# Side-chain replacements in a nanobody directed at a Clostridioides phage protein

A single arginine stood out in the site examined here, because it lay in a loop while the rest of the site was helical. The target was a phage protein from Clostridioides, or possibly one domain of it, and the binder was a nanobody of 121 residues. All structures and effects on binding described here were predicted by computation, and none was measured at the bench.

Target sequence: MNKIQKDKVDKYKNILKRLDNAEAYYNQLDDSKFKDIEKSSAYITLCNLIKEAGELYIELKEENIMVSRWN

Starting nanobody: QVQLQESGGGLVQAGGSLRLSCAASGRTSSIKTMGWFRQAPGKEREFVAAIILILGNTYYADSVKGRFTISRDNAKNTVYLQMNSLKPEDTAVYYCAAGRRFNIGEEYDYWGQGTQVTVSS

Modelled complex:
Amino acid sequence: MNKIQKDKVDKYKNILKRLDNAEAYYNQLDDSKFKDIEKSSAYITLCNLIKEAGELYIELKEENIMVSRWN
Amino acid sequence: QVQLQESGGGLVQAGGSLRLSCAASGRTSSIKTMGWFRQAPGKEREFVAAIILILGNTYYADSVKGRFTISRDNAKNTVYLQMNSLKPEDTAVYYCAAGRRFNIGEEYDYWGQGTQVTVSS
Repeated sequence: MNKIQKDKVDKYKNILKRLDNAEAYYNQLDDSKFKDIEKSSAYITLCNLIKEAGELYIELKEENIMVSRWN
Repeated sequence: QVQLQESGGGLVQAGGSLRLSCAASGRTSSIKTMGWFRQAPGKEREFVAAIILILGNTYYADSVKGRFTISRDNAKNTVYLQMNSLKPEDTAVYYCAAGRRFNIGEEYDYWGQGTQVTVSS
């Protein structure tokens, strides 16, 4: 695996960690009306991370690189 | 406690189309992703397509991109795989899968029993 591919794997693992954090943060805001602006921003962040993770997973899969956050 | 039921498989001539359906039942509120995988004889199971249910974002293996479309109905608990321009290489058992994470590359927690698709020359 070359340097560019190793950087993609590291980026993907970082995105998955940030995705877990963004989901947890978004969910803790679910019950508060006073956090409407924060909830909208948290939702946008979550959605962007979901999209980035999926796109990068497909790129890595098509390069025959298997990845797991558990390795 | 989620059950997945595939339907719509069969025999079709090359160039033809099929639509697979997958109905999810049980405790479906935790499902965030659904997807399709396939396994041909003597090969490992491979990713075909996936959808993030709340966003509607779709993802495809390069081998099916432009020919297959994954979609869901408004009721969230059913997904479809529209397969157009079928080739003999698409012959496989197709499995529906559902996961509790937003990442299409993570483990899928629930699997259907599969439906056979056979594409003849």

Numbering runs sequentially along each chain and follows no antibody scheme. In the starting model, the binder's CDR2 and CDR3 loops covered a largely nonpolar strip that included target Leu46, Ile50, Gly54 and Ile58. Around it lay charged target residues, among them Glu23 and the loop arginine, Arg69. Each design was made from the running best, initially the starting nanobody, and compared with it. All replacements were in the binder.

## Y59N/I104L/E106G

Tyr59 in CDR2 lay against target Gly54, Glu55 and Ile58. In CDR3, Ile104 touched target Gly54, Tyr57 and Ile58, and Glu106 formed a salt bridge with target Arg69. The design ranked far worse, with no reliable binding pose. A glycine leaves an open patch on a helix that neighbouring side chains can fill, and altering both residues over Gly54 may have spoiled that fit.

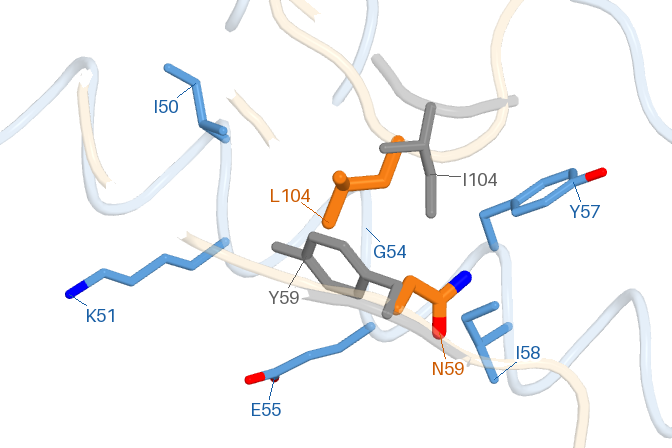
Y59N and I104L laid onto the earlier pose near target Gly54, Tyr57 and Ile58, with old side chains gray, new ones orange and target residues blue. Only one of the repeated predictions is pictured each time, with dashes for its possible hydrogen bonds; the text follows the consensus of the predictions, so the two can differ.

## K32N/E106W

Lys32 in CDR1 paired with target Glu23, as Glu106 did with target Arg69. With both replaced, the design ranked far worse and could not be placed confidently. Neither asparagine nor tryptophan is charged, so both salt bridges were forfeited together, a plausible cause.

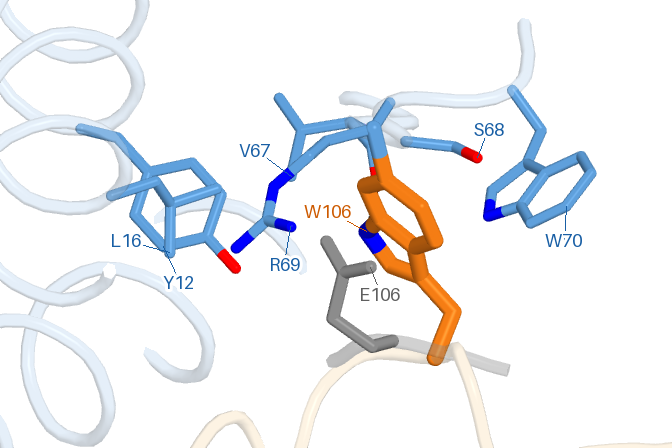
E106W near target Tyr12, Leu16, Arg69 and Trp70.

## L55I/E106T

Leu55 in CDR2 rested on target Cys47 and Ile50, while Glu106 held the bridge to Arg69. The ranking stayed about the same, and the running best was retained. Ile55 kept both contacts and added target Lys51, whereas Thr106 made no lasting contact. The bridge therefore seemed dispensable, unless the isoleucine compensated for it.

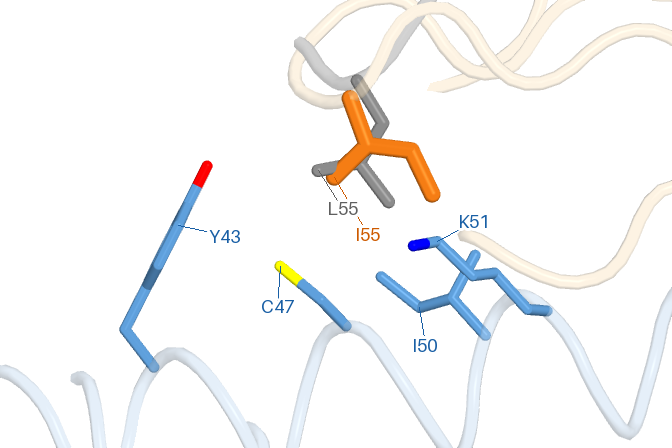
L55I beside target Cys47, Ile50 and Lys51.

## N57T/R101F/N103L

Asn57 in CDR2 leaned on target Lys51. In CDR3, Arg101 sat near the like charge of target Arg69, and Asn103 hydrogen-bonded to target Tyr12 and touched Leu16. This combination ranked far worse, yielding no dependable pose. Any relief of charge repulsion was apparently outweighed, perhaps because the bulky nonpolar groups suited this partly polar edge poorly.

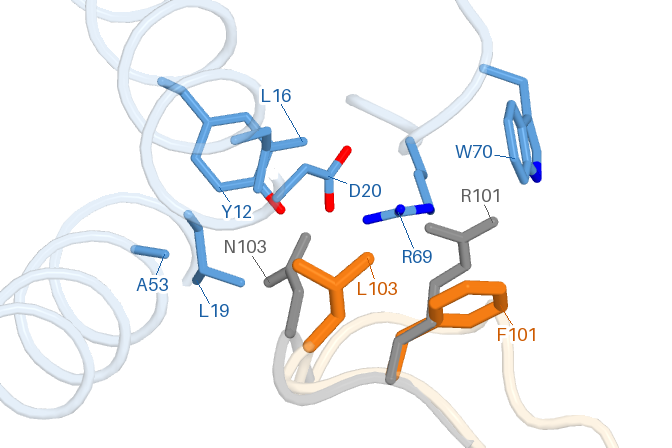
N103L and R101F near target Tyr12, Leu16, Asp20 and Arg69.

## L55A/G105S

Leu55 covered target Cys47 and Ile50, and Gly105 in CDR3 only grazed target Tyr12 and Tyr57. The pair ranked far worse, and the pose became uncertain. Alanine may have been too short to cover the nonpolar patch, or serine may have disturbed a turn that needed glycine's flexibility.

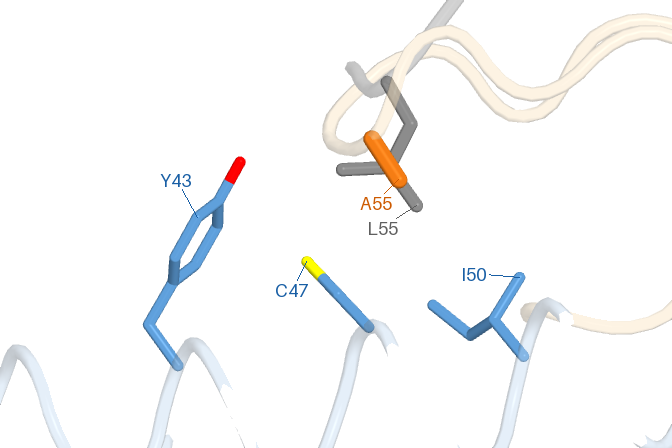
L55A beside target Tyr43, Cys47 and Ile50.

## Y59R/G105L

These replacements altered the ring over target Gly54, Glu55 and Ile58 and the glycine near target Tyr12 and Tyr57. The result ranked far worse, without a credible pose. Arginine could in principle pair with Glu55, but it probably made a poor substitute for a broad, rigid ring. Leucine also added bulk where there had been no side chain.

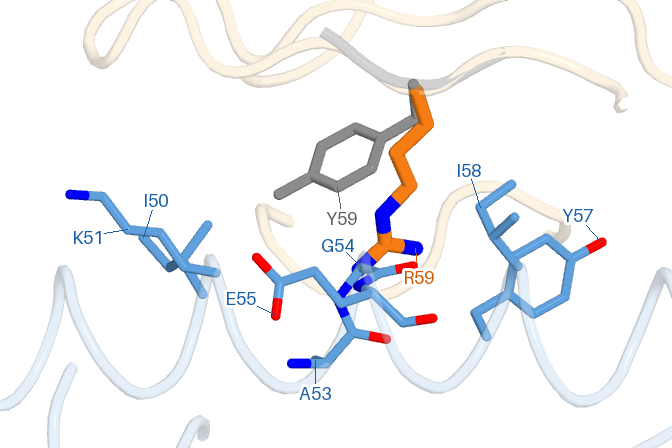
Y59R laid onto the earlier pose near target Gly54, Glu55 and Ile58.

## N57G/Y59S

Asn57 and Tyr59 together spanned the target helix from Lys51 to Ile58. Shortening both gave a design that ranked far worse and had no trustworthy placement. Glycine and serine presumably left too little surface to cover this stretch.

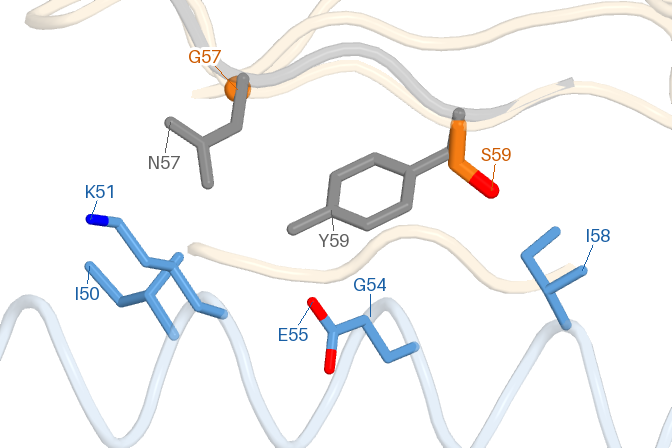
Y59S and N57G laid onto the earlier pose near target Lys51, Gly54 and Ile58.

## Y59N/F102Y

Tyr59 lay over target Gly54, and Phe102 in CDR3 pressed against target Glu23, Leu46 and Ile50. Here too the design ranked far worse, with its pose unresolved. The added hydroxyl at 102 might have been costly to bury, although losing the ring at 59 could have been enough.

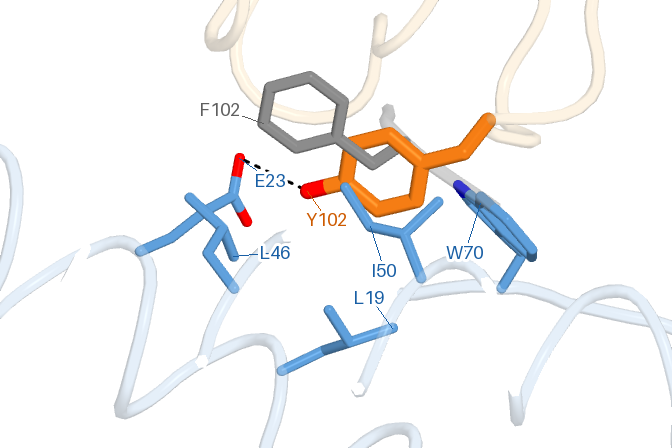
F102Y among target Leu19, Glu23, Leu46 and Ile50.

## K32G/I54E/F102Y

Lys32 and Phe102 both met target Glu23, the latter also touching Leu46 and Ile50, while Ile54 in CDR2 brushed target Tyr43. The design ranked far worse, and no convincing complex emerged. Removing a positive charge and adding a negative one may have been unfavourable near Glu23, and the tyrosine remained under suspicion.

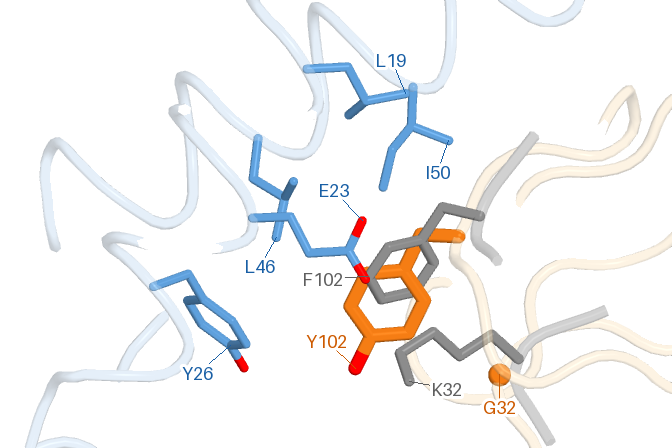
F102Y and K32G near target Glu23, Tyr26, Leu46 and Ile50.

## I54R/E106K

Ile54 had only marginal contact with target Tyr43, and Glu106 was paired with target Arg69. Making both positive produced a design that ranked worse. Arg54 skimmed target Tyr26 and Tyr43, Lys106 formed a salt bridge with target Asp20, and binder Arg101 no longer sat near Arg69. The new ion pair and reduced repulsion looked favourable, so the contacts did not readily explain the decline.

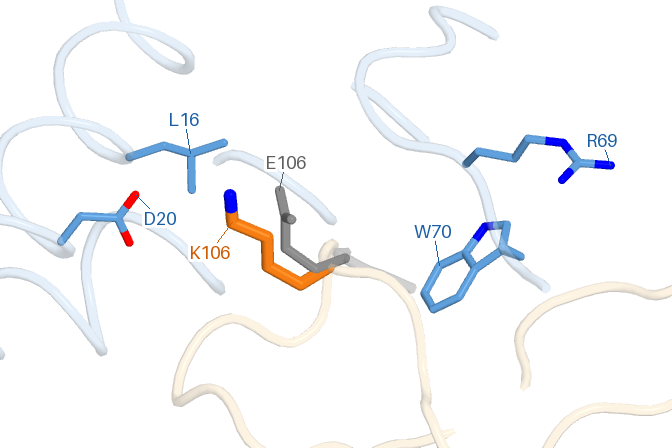
E106K near target Leu16, Asp20 and Arg69.

## N57D/G105N

Asn57 touched target Lys51, and Gly105 lay lightly against target Tyr12 and Tyr57. This design ranked far worse and lacked a reliable pose. Aspartate might have been expected to suit a neighbouring lysine, which cast some suspicion on the side chain added at 105, though neither replacement was tested alone.

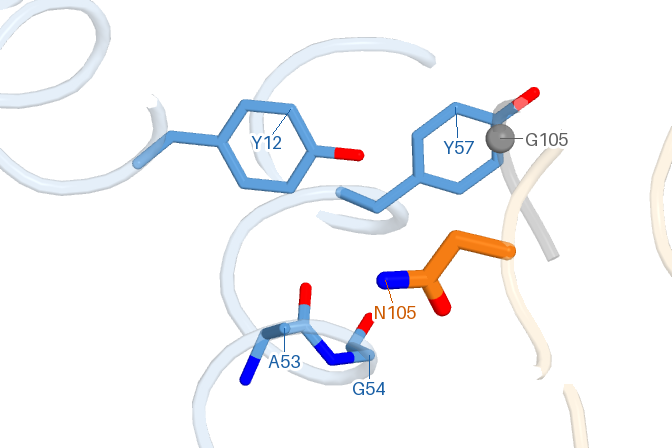
G105N near target Tyr12, Ala53, Gly54 and Tyr57.

## Y59N/N103S/E106G

Tyr59 covered target Gly54, Glu55 and Ile58, Asn103 bonded to target Tyr12, and Glu106 engaged target Arg69. With smaller residues at all three positions, the design ranked far worse and did not dock convincingly. The ring was a likely loss, since each design carrying Y59N had behaved this way.

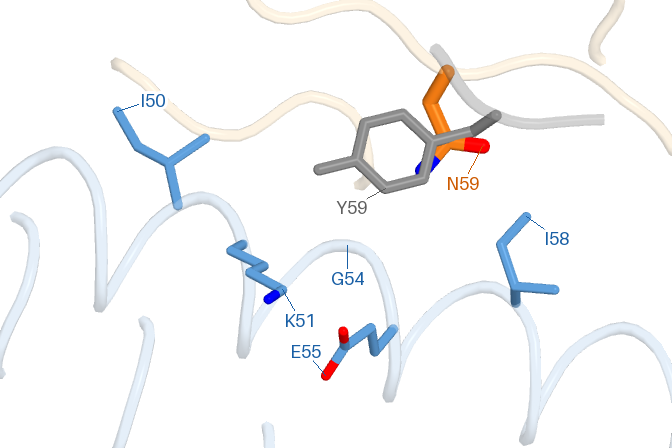
Y59N beside target Gly54, Glu55 and Ile58.

## N57W/G105Y/E106H

Aromatic residues took the places of Asn57 on target Lys51, Gly105 near target Tyr12 and Tyr57, and Glu106 at target Arg69. The design ranked far worse, leaving the binding geometry undetermined. Crowding was a reasonable explanation, particularly where tyrosine replaced glycine.

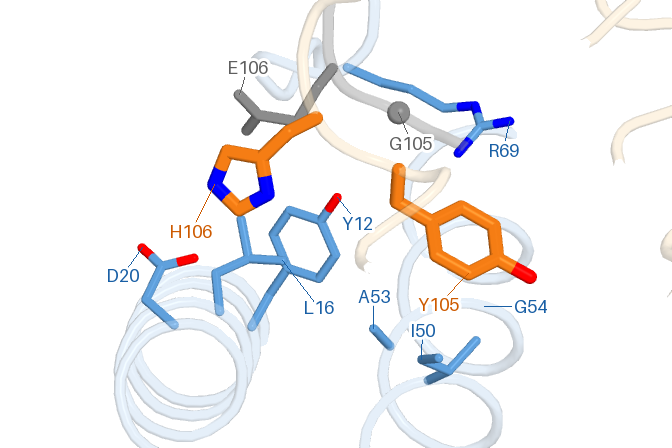
E106H and G105Y near target Tyr12, Leu16, Gly54 and Arg69.

## F102L/E106D/E107Q

Phe102 sat against target Glu23, Leu46 and Ile50, Glu106 bridged to target Arg69, and Glu107 in CDR3 had no persistent partner. The design ranked better and became the running best, carrying all three replacements forward. Leu102 and Asp106 kept their predecessors' contacts, and Gln107 stayed clear of the target. The shorter acid may have held the bridge with less flexibility, but the unchanged contacts did not reveal which replacement helped.

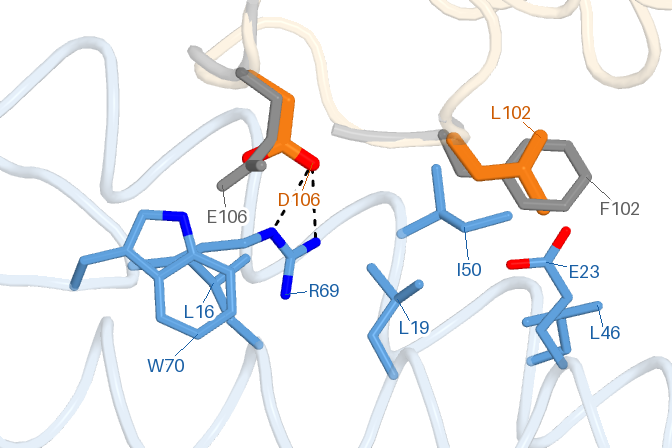
F102L and E106D near target Glu23, Leu46, Ile50 and Arg69.

## L55F/L102F

In the new running best, Leu55 touched target Cys47 and Ile50, and Leu102 touched target Glu23, Leu46 and Ile50. Phenylalanine at both positions ranked worse. Phe102 made the same contacts as leucine, and Phe55 extended to target Tyr43 and Leu46, but binder Asn57 lost target Lys51. The larger ring at 55 may have nudged CDR2 out of position.

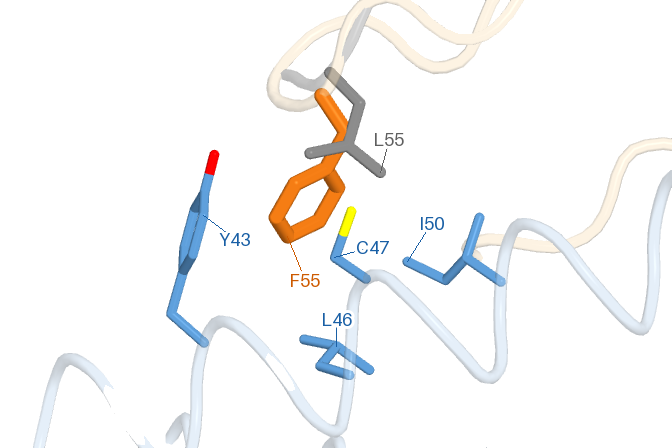
L55F against target Tyr43, Leu46, Cys47 and Ile50.

## L55F/Y59N/D106G

Leu55 lay on target Cys47 and Ile50, Tyr59 on target Gly54, Glu55 and Ile58, and Asp106 at target Arg69. Their joint replacement ranked far worse, and no pose could be trusted. A ring added at 55 evidently did not make up for the changes at 59 and 106.

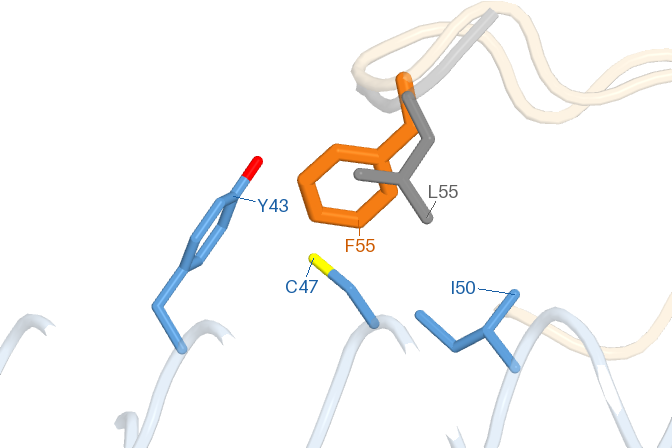
L55F laid onto the earlier pose near target Tyr43, Cys47 and Ile50.

## Y59H/L102M/D106Y

This design altered Tyr59 over target Gly54, Glu55 and Ile58, Leu102 against target Glu23, Leu46 and Ile50, and Asp106 at target Arg69. It ranked far worse, although a pose was obtained. His59 hydrogen-bonded to the backbone of target Ile50 and touched Gly54, but did not reach Glu55 or Ile58. Met102 gained target Tyr26 and a backbone hydrogen bond with Glu23 while losing Leu46, and Tyr106 touched Arg69 without a salt bridge.

Elsewhere, binder Leu55 moved from target Ile50 towards Tyr43 and Leu46, Asn57 moved from target Lys51 to Ile50, and framework Phe47 lost target Lys61. The nanobody appeared to have slid along the helix into a poorer fit.

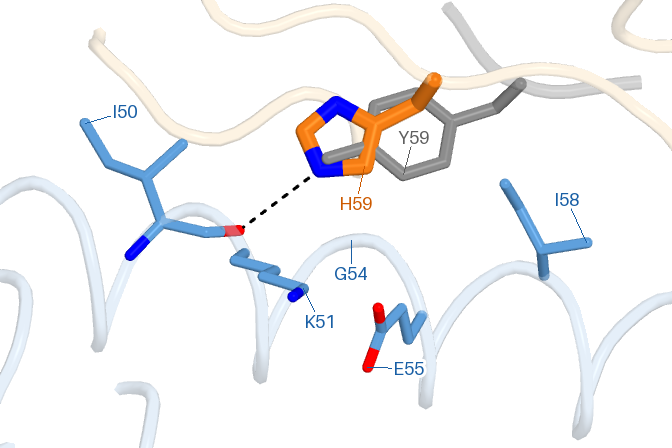
Y59H near target Ile50, Gly54, Glu55 and Ile58.

## L55I/R101K

Leu55 contacted target Cys47 and Ile50, and Arg101 lay close to target Arg69. The design ranked about level with the running best and was not carried forward. Ile55 again added target Lys51, while Lys101 had no stable contact. Position 55 seemed to accept either isomer, and removing the close approach of like charges brought no evident benefit.

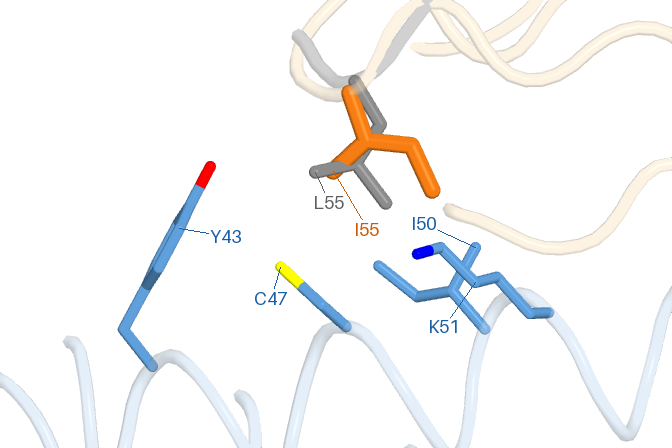
L55I beside target Tyr43, Cys47, Ile50 and Lys51.

## L102F/N103A

Leu102 lay against target Glu23, Leu46 and Ile50, and Asn103 hydrogen-bonded to target Tyr12 and touched Leu16. This pair ranked better and became the running best. The restored Phe102 kept those contacts and also reached target Leu19. Ala103 gave up the hydrogen bond and only brushed target Leu16, Leu19 and Arg69. Because L102F had not reached Leu19 when combined with L55F, the smaller neighbour may have let the ring settle further in, although N103A was never tested alone.

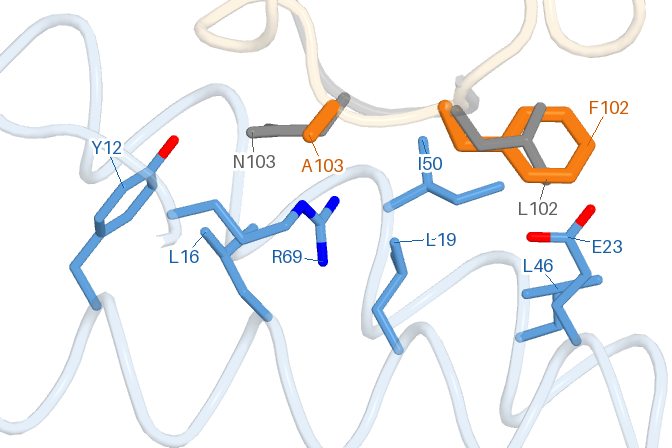
L102F and N103A among target Tyr12, Leu16, Leu19, Leu46 and Ile50.

## The resulting design

The L102F/N103A design was the best overall. It differed from the starting nanobody by N103A/E106D/E107Q, since position 102 had returned to phenylalanine.

Final nanobody: QVQLQESGGGLVQAGGSLRLSCAASGRTSSIKTMGWFRQAPGKEREFVAAIILILGNTYYADSVKGRFTISRDNAKNTVYLQMNSLKPEDTAVYYCAAGRRFAIGDQYDYWGQGTQVTVSS

It ranked far better than the start, though its predicted interface was only moderately confident. Asp106 retained the salt bridge with target Arg69, while binder Arg101 now formed one with target Asp20 and also lay against Arg69.

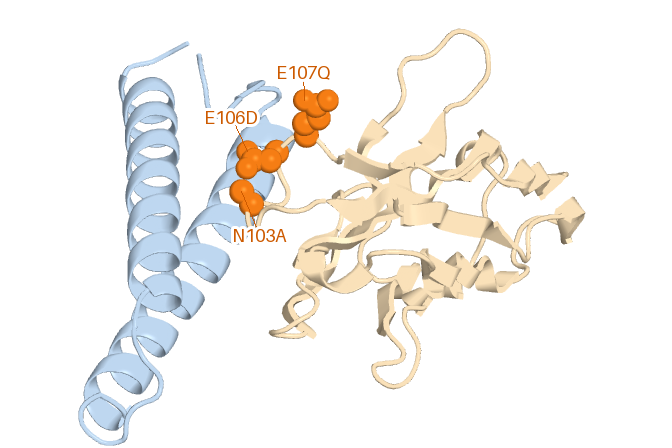
The final complex, with the target pale blue, the binder pale orange and side chains that differ from the start as orange spheres.

## What the predictions favoured at this site

The predictions favoured close nonpolar coverage of the target helix from Leu46 to Ile58. Binder Tyr59 and Ile104 covered target Gly54 and Ile58, supported by framework Phe47, while Ile52, Leu55 and Phe102 converged on target Ile50. Leucine or isoleucine suited position 55, and phenylalanine or leucine suited 102, with the best design placing alanine next to the ring at 103. Around this core, the best model paired binder Lys32 with target Glu23, Arg101 with target Asp20 and Asp106 with target Arg69, although the acid at 106 did not appear essential.

The predictions argued against replacing Lys32, Asn57, Tyr59 or Gly105, and against alanine or phenylalanine at 55 and tyrosine at 102. Every design with such a change ranked worse, but each held other replacements too, so the blame remained shared. On the whole, the models favoured preserving the CDR2 surface and making small adjustments in CDR3 over adding bulk.